# A helical minibinder against a carboxymuconolactone decarboxylase family protein

The surface covered by this binder ran from a long loop near the target's N-terminus onto a group of helices, where valine and tryptophan side chains lay among charged residues. The target was a carboxymuconolactone decarboxylase family protein from Actinomycetes, and the binder was an 88-residue miniprotein with three helices.

Target sequence, possibly a single domain of the protein: MRSIVPGMPETGELNLRDGRLGEDLVEIGVVNVWSSLWAREGLSRRDRSLVTLGILMALGAEDELRSHVRIGLNNGLTRDEIAEVVYHASGYAGFPRAMAARKVAREALGE

Starting binder: SEERKRARERLAELFLEIVRAISALMKEGVMSKEDAKKLGDASKEEFEMVMSDLAGDDEESRRRARELIRKFSRLLKRLVRRLRRARQ

Co-folded model of the target and the binder:
């Protein structure tokens, strides 16, 4: 239990850091992306998912794309709208990226 | 809202501690790489889903965040307890 009570958090008494290269990357991502960018009000969570899906498709970042297909559905995108992002990506990121994205999206949807 | 901001901060702390605890358990040899990946991926997925939900700042999103805070708190307690035993 993380506690506001003095002397508690329990994890603070254990060294959980591993010293390996890039050990802070997860924290940097949690703080900067999830706690900051996604907290901004200038785009809806739906629109942020559309932007994120397009970027991940262009990058070929398949593990993150798989997660964000599911997040996009939770944020109000439909299956057909995710397909439209794939089609749109073929024109701007190229057909091989779009084909890979289609495969990942099908897997995330259980198809 | 102030509840949304507090929930974000709490979830961020819990998720980071869970990720670090999983890594430590693997380093101590008491959690396999496969089990660590499964637990880490599941935790990450839940975390990212709820953090994106909170962008909406409605009661349902806040309710899901409170539920995940409780779930992650219980998980972290189990991981820390296991790590302490491995280091004794």
């Amino acid at each position: 239990m993380r506690s506001i009570v003095p002397g508690m958090p329990e994890t603070g008494e254990l060294n959980l850091r591993d010293g390996r290269l890039g050990e802070d990357l997860v924290e940097i991502g949690v703080v900067n992306v999830w706690s900051s960018l996604w907290a901004r009000e200038g785009l809806s969570r739906r629109d942020r998912s559309l932007v994120t899906l397009g970027i991940l498709m262009a990058l070929g970042a398949e593990d993150e794309l798989r997660s964000h297909v599911r997040i996009g559905l939770n944020n109000g995108l439909t299956r057909d709208e995710i397909a439209e992002v794939v089609y749109h990506a073929s024109g701007y990121a190229g057909f091989p990226r779009a084909m890979a994205a289609r495969k990942v999206a099908r897997e995330a949807l259980g198809e | 809202s102030e509840e949304r901001k507090r929930a974000r901060e709490r979830l961020a702390e819990l998720f980071l501690e869970i990720v670090r605890a999983i890594s430590a358990l693997m380093k101590e040899g008491v959690m396999s790489k496969e089990d660590a990946k499964k637990l880490g991926d599941a935790s990450k997925e839940e975390f990212e889903m709820v953090m994106s939900d909170l962008a909406g700042d409605d009661e349902e999103s806040r309710r899901r965040a409170r539920e995940l805070i409780r779930k992650f708190s219980r998980l972290l307690k189990r991981l820390v307890r296991r790590l302490r035993r491995a280091r004794q």

All structures and binding effects described here were predicted by a model, and none is an experimental finding. Each mutant carried one edit and was compared with the current lead, the best design up to that point.

## The target's helical face

The first edit was S52D, in the binder's second helix, where Ser52 rested against target Trp38 and hydrogen-bonded to target Asn75. Introducing it brought a steep decline in predicted binding. The model could not place the mutant with confidence, so there were no new contacts to inspect. A charged carboxylate is costly to remove from water, which may have made it a poor substitute for a small, neutral hydroxyl.

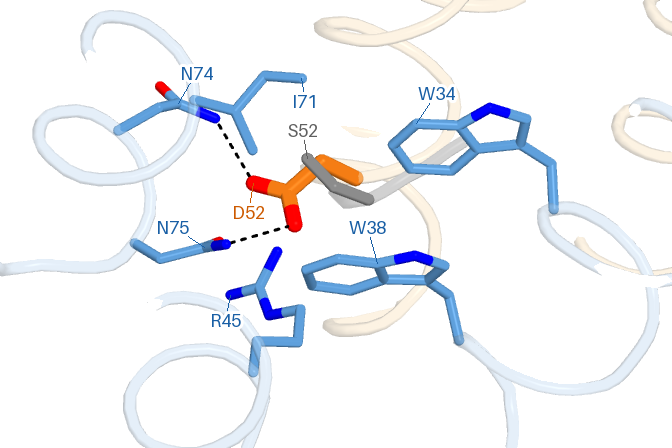
S52D, with the old side chain in gray, the new one in orange, and target residues including Trp38 and Asn75 in blue. Each close-up shows one of several predicted models, with close polar atoms joined by dashes; a bond that most other predictions lack is treated as absent in the text.

One turn away, E48F replaced binder Glu48, which lay against target Trp34 and near the like charge of target Glu64. With this edit, the modelled binder appeared to hold the target far less tightly. No reliable arrangement of the complex emerged. An aromatic ring beside a tryptophan can look attractive, but this one may have been too bulky and rigid for the space.

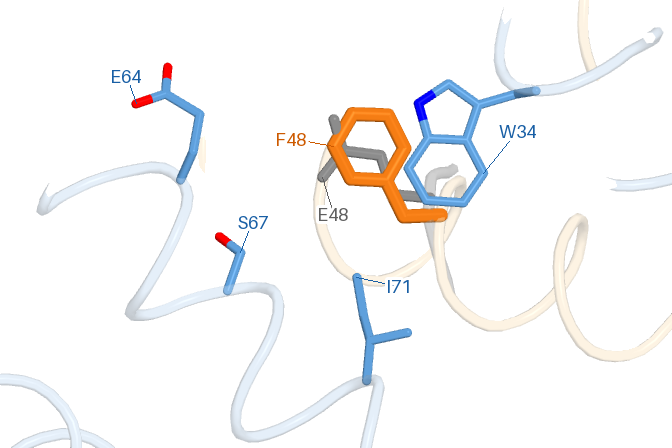
E48F among target Trp34, Glu64, Ser67 and Ile71.

R8V changed binder Arg8, a first-helix residue that leaned on target Ala39. Against the current lead, the predicted advantage went to the lead by a wide margin. The mutant's position on the target was uncertain. Valine probably lacked the reach of arginine, and it is also less favorable in a helix.

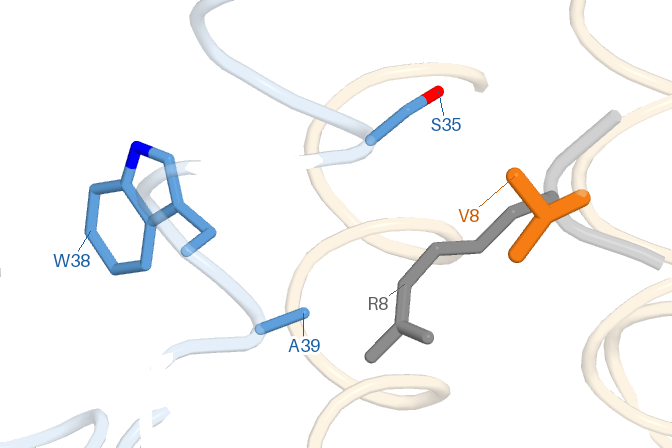
R8V beside target Ser35, Trp38 and Ala39.

Back in the second helix, E45I removed binder Glu45, which lay along target Arg70 and formed a salt bridge with it. The result was no real shift in predicted binding, and the edit was not kept. Isoleucine only grazed target Ser67, suggesting that the salt bridge had contributed little overall, as is common for ion pairs exposed to water.

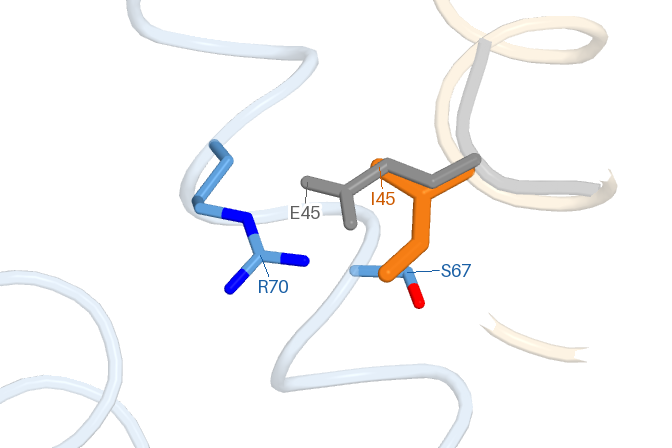
E45I with target Ser67 and Arg70.

M49Q altered binder Met49, which nestled against target Arg70, Ile71 and Asn74. With glutamine there, the binder was predicted to bind much less tightly. The model found no convincing placement for it. Since the two side chains are similar in length, the likely problem was a polar amide where the target favored a hydrophobic partner.

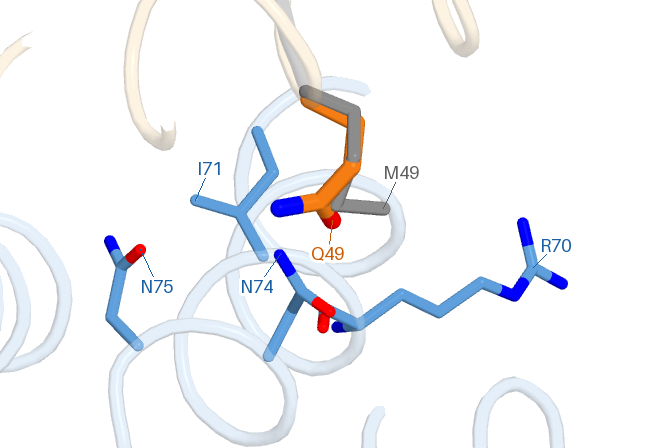
M49Q among target Arg70, Ile71, Asn74 and Asn75.

In the first helix, L16I replaced binder Leu16, which touched target Val26, Glu27 and Val30. In the computed comparison with the current lead, the advantage went to the mutant, and the edit was carried forward. Isoleucine kept the contacts with Glu27 and Val30, while binder Glu13 gained one with target Ile4. Branching closer to the backbone may have let the helix settle differently, though the local contacts alone did not explain the gain.

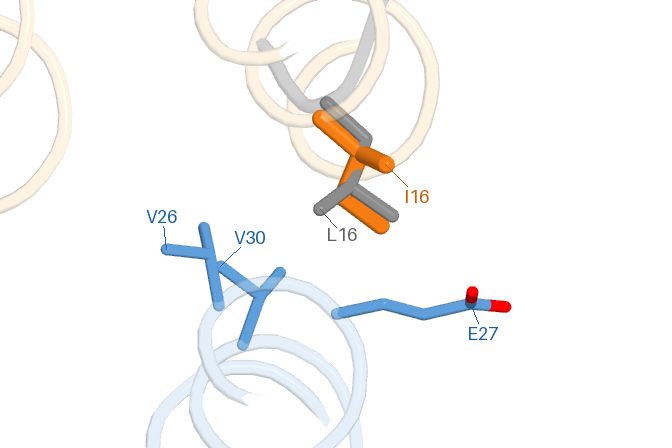
L16I against target Val26, Glu27 and Val30.

K44E reversed the charge of binder Lys44, a second-helix residue that formed a salt bridge with target Glu64. Introducing it produced a decline in predicted binding, so lysine stayed. The glutamate found no steady partner, and binder Glu48 was no longer close to Glu64 either. Lysine had probably helped offset the negative charge gathered there.

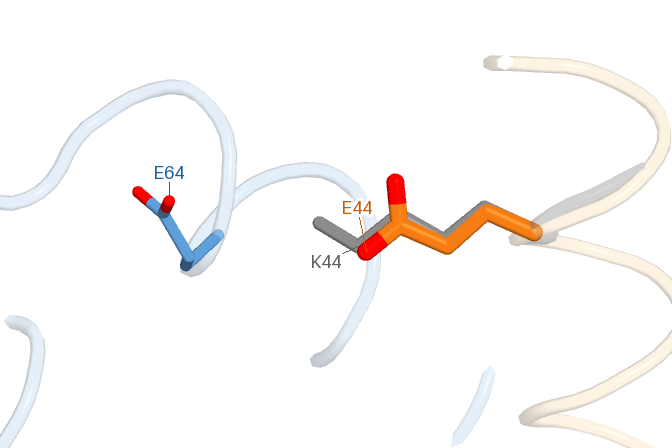
K44E and target Glu64.

## The long loop and the target's arginines

E17Q neutralized binder Glu17, a first-helix residue that rested on target Ile4 in the current lead. With this edit, the binder appeared in the model to bind more tightly, and the mutant became the lead. Gln17 lay against target Met8 and Leu16. Binder Glu13 moved from target Ile4 to Met8, and binder Arg84 gained a hydrogen bond to the backbone of target Thr11. A neutral amide was plausibly easier than a charge to tuck against the loop's hydrophobic side chains.

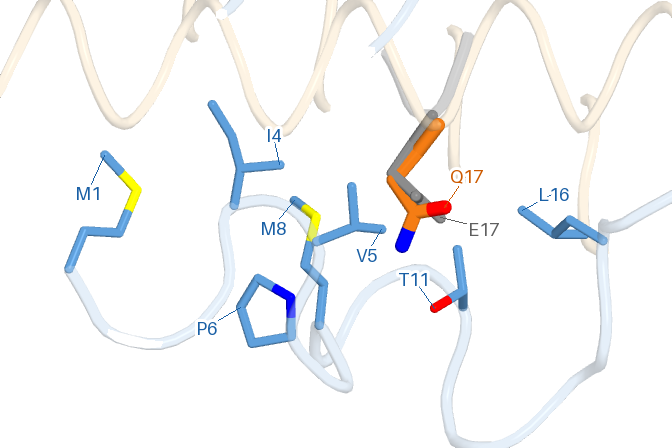
E17Q with target residues including Ile4, Met8, Thr11 and Leu16.

Farther along that helix, M26E replaced binder Met26, which only brushed target Arg20. Set against the current lead, the mutant had the advantage in predicted binding and took its place. Glu26 formed a salt bridge with Arg20, apparently turning a marginal contact into a useful pairing of charges.

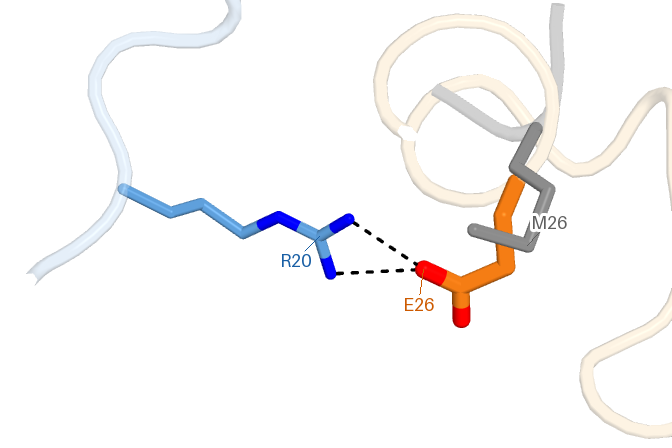
M26E and target Arg20.

D53A trimmed binder Asp53 in the second helix. That residue made a salt bridge and a backbone hydrogen bond with target Arg45, plus a hydrogen bond to target Asn74. The edit gave an improvement in predicted binding and was kept. Ala53 preserved the backbone bond, while binder Asp58, in a loop, took over the salt bridge. Binder Ser52 also gained contact with target Trp34, and binder Ala21 with target Leu16. A small, helix-friendly residue may have allowed closer seating while a neighbor supplied the charge.

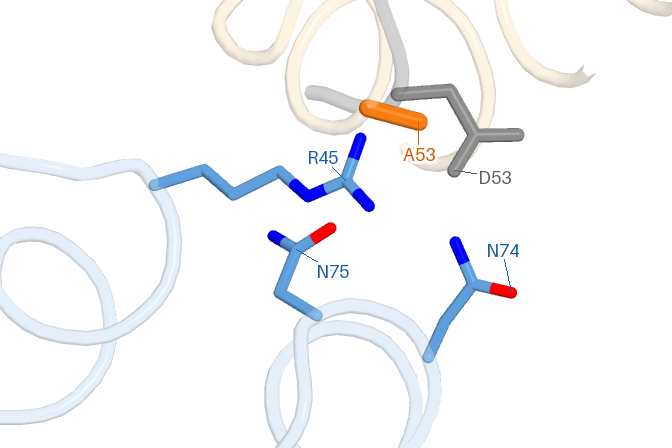
D53A near target Arg45, Asn74 and Asn75.

## Around target Trp34 and Ser35

E48P returned to binder Glu48, still lying against target Trp34 and near target Glu64. With proline, the modelled binder appeared to bind far less tightly, and the lead was unchanged. Pro48 touched target Trp34 and Ile71, but the whole binder shifted. Binder Arg4 and Arg10 lost their salt bridges to target Glu41 and Glu10, and binder Arg8 left target Ala39. Proline cannot donate a backbone hydrogen bond, so it probably distorted the helix, with effects well beyond its own site.

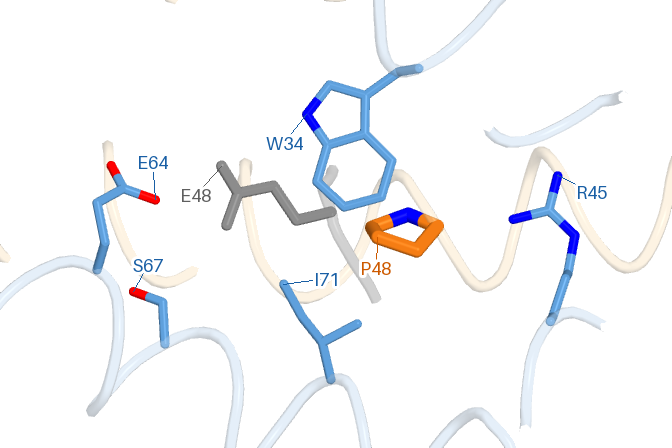
E48P with target residues including Trp34, Glu64 and Ile71.

A12G removed the methyl group of binder Ala12, in the first helix, which lightly touched target Val30 and Ser35. Against the current lead, the prediction was a tie, and alanine stayed. Glycine still grazed Val30, while binder Val80 lost contact with target Leu14. The methyl group seemed to add little.

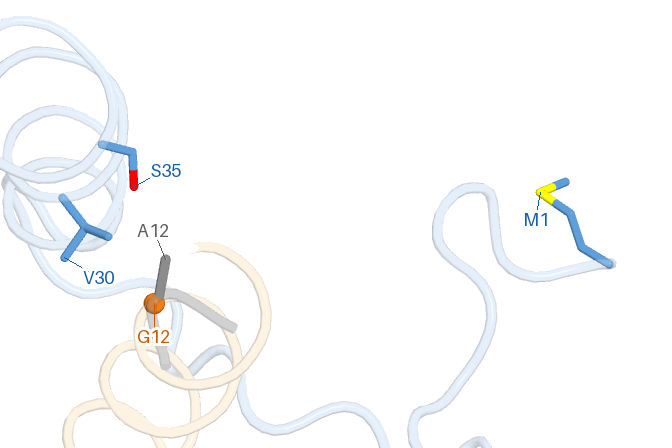
A12G near target Met1, Val30 and Ser35.

## Along the binder's first helix

S23N enlarged binder Ser23, which hydrogen-bonded to target Asp18 and Arg20 and also made a backbone hydrogen bond with the latter. Introducing it left predicted binding about where it was, so serine remained. Asparagine made only glancing contact with both partners, and binder Ser73 stopped resting on target Glu10. The serine's bonds may have been worth little more than those it could make with water.

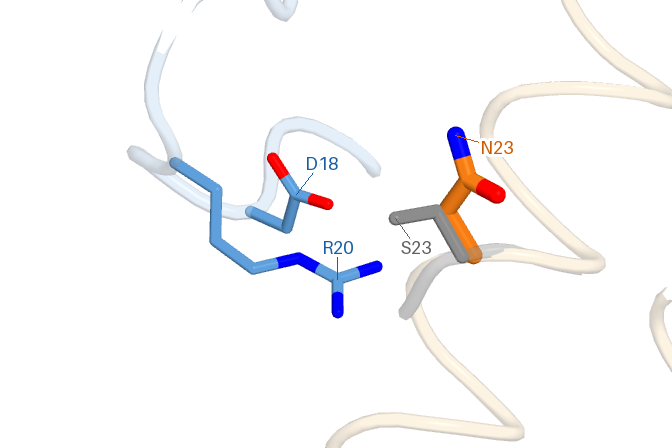
S23N beside target Asp18 and Arg20.

E13Q took the charge off binder Glu13, which lay against target Met8. With this edit, the binder was predicted to bind about as tightly as before, and the lead stood. Glutamine kept the Met8 contact, although binder Val80 came away from target Leu14. The shape shared by the two side chains probably mattered more here than charge.

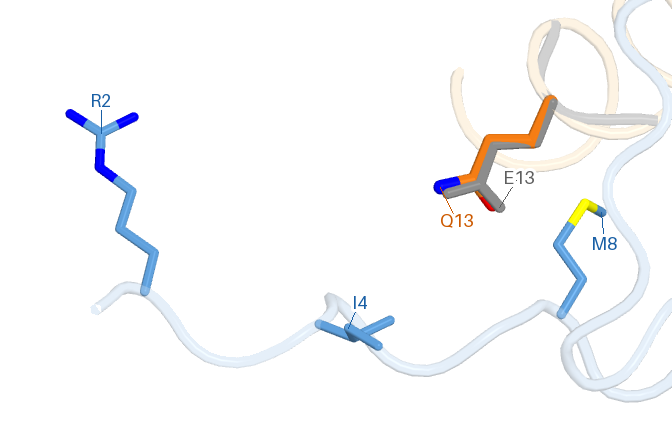
E13Q with target Arg2, Ile4 and Met8.

A21L added bulk at binder Ala21, which touched target Leu16. The computed comparison with the current lead ended level, and the edit was set aside. Leucine also rested on Leu16, but binder Gln17 traded its own contact there for a hydrogen bond to target Thr11, and binder Ser73 let go of target Glu10. The larger side chain seemed to rearrange contacts without a net gain.

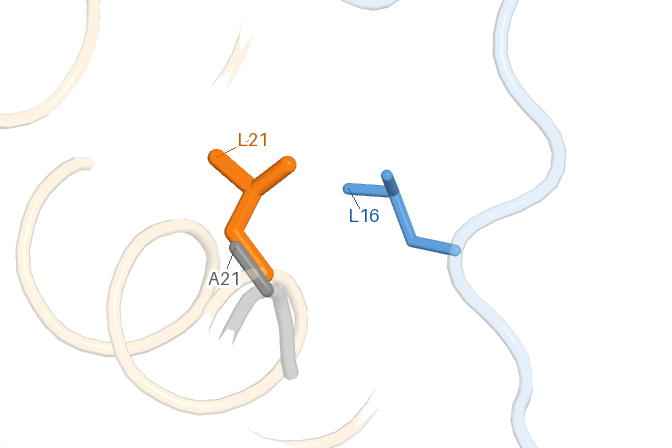
A21L and target Leu16.

V19M lengthened binder Val19, which sat against target Val26. What followed was no appreciable shift in predicted binding, so valine was retained. Methionine touched the same partner, and binder Arg20 gained packing against target Arg17. Binder Ala21 and Val80 lost their contacts with target Leu16 and Leu14, respectively, which may have cancelled any benefit.

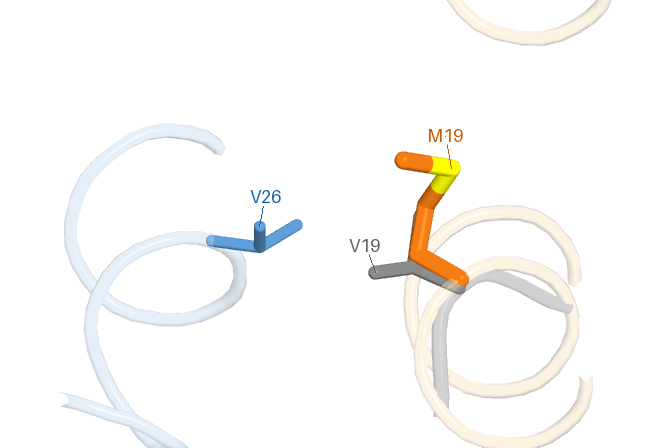
V19M and target Val26.

## Hydrophobic patches across the interface

M49I revisited binder Met49 and its contacts with target Arg70, Ile71 and Asn74. With isoleucine, the modelled binder appeared to bind just as tightly, and the lead kept methionine. Ile49 held on to Ile71 and Asn74, while binder Ser52 lost target Trp34 and binder Val80 lost target Leu14. Taken with M49Q, this suggested that hydrophobic character counted for more than exact shape.

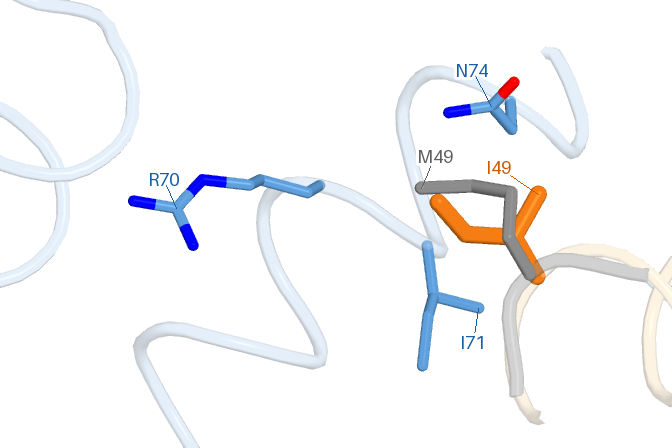
M49I against target Arg70, Ile71 and Asn74.

A21K put lysine in place of binder Ala21, the neighbor of target Leu16. In predicted binding, the advantage went heavily to the current lead. Lysine exchanged the Leu16 contact for a hydrogen bond to the backbone of target Leu14. Binder Gln17 also left Leu16, and binder Arg10 and Arg20 lost salt bridges to target Glu10 and Asp24. Because leucine had been tolerated, charge or extra reach was a likelier cause than bulk alone.

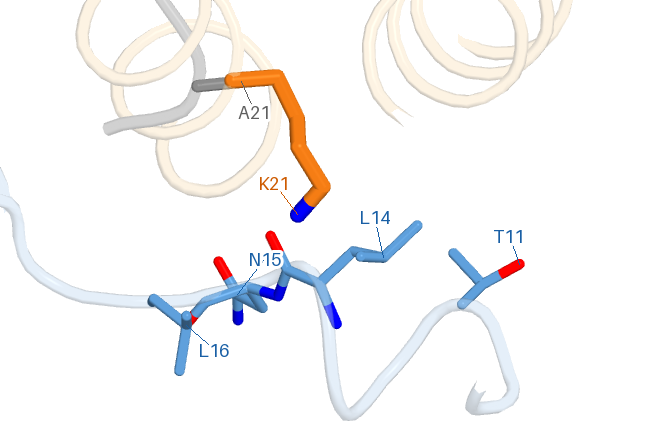
A21K beside target Thr11, Leu14, Asn15 and Leu16.

A12E placed an acid at binder Ala12, which skimmed target Val30 and Ser35. Introducing it led to a decline in predicted binding, and it was not kept. Glutamate rested against Val30 and hydrogen-bonded to Ser35, so the contacts did not account for the loss. Partly burying a charge may have cost more than they repaid.

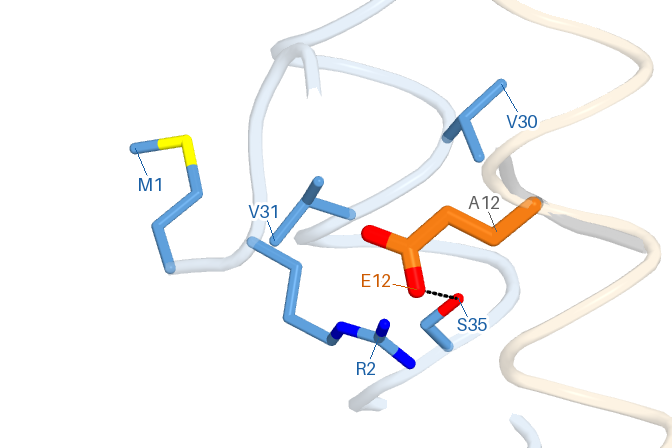
A12E with target residues including Val30, Val31 and Ser35.

## The whole interface

The best design combined L16I, E17Q, M26E and D53A. It was predicted to bind far better than the starting design, and its interface was modelled with confidence.

Final binder: SEERKRARERLAELFIQIVRAISALEKEGVMSKEDAKKLGDASKEEFEMVMSALAGDDEESRRRARELIRKFSRLLKRLVRRLRRARQ

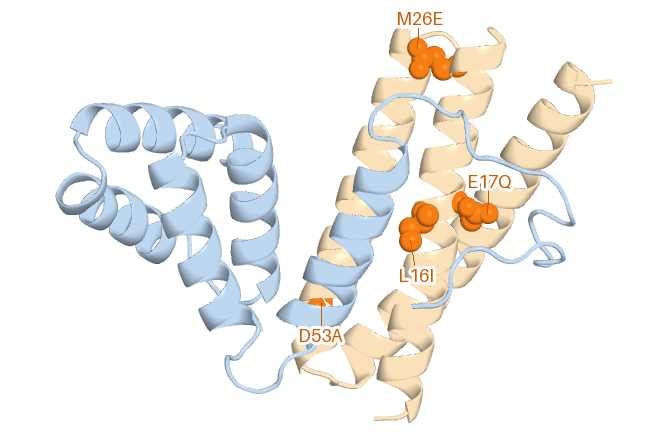
The final complex, with the target in pale blue, the binder in pale orange, and side chains that differ from the start as orange spheres.

On the target's helices, the predictions favored a binder with isoleucine at position 16 against target Val30, methionine or isoleucine at 49 against target Ile71, and a long arginine at 8 reaching target Ala39. They also favored a small, neutral serine at 52 beside the target's tryptophans, alanine at 53, and glutamate over either replacement at 48. Along the loop, target Met8 and Leu16 were best served by uncharged binder residues at 17 and 21: glutamine at the first, alanine or leucine at the second.

Charge appeared useful where binder Lys44 met target Glu64 and binder Glu26 met target Arg20, while binder positions 13, 19, 23 and 45 tolerated the substitutions tried. The predictions argued against adding charge at binder positions 12, 21 or 52, reversing it at 44, shortening 8 to valine, making 49 polar, or placing phenylalanine or proline at 48.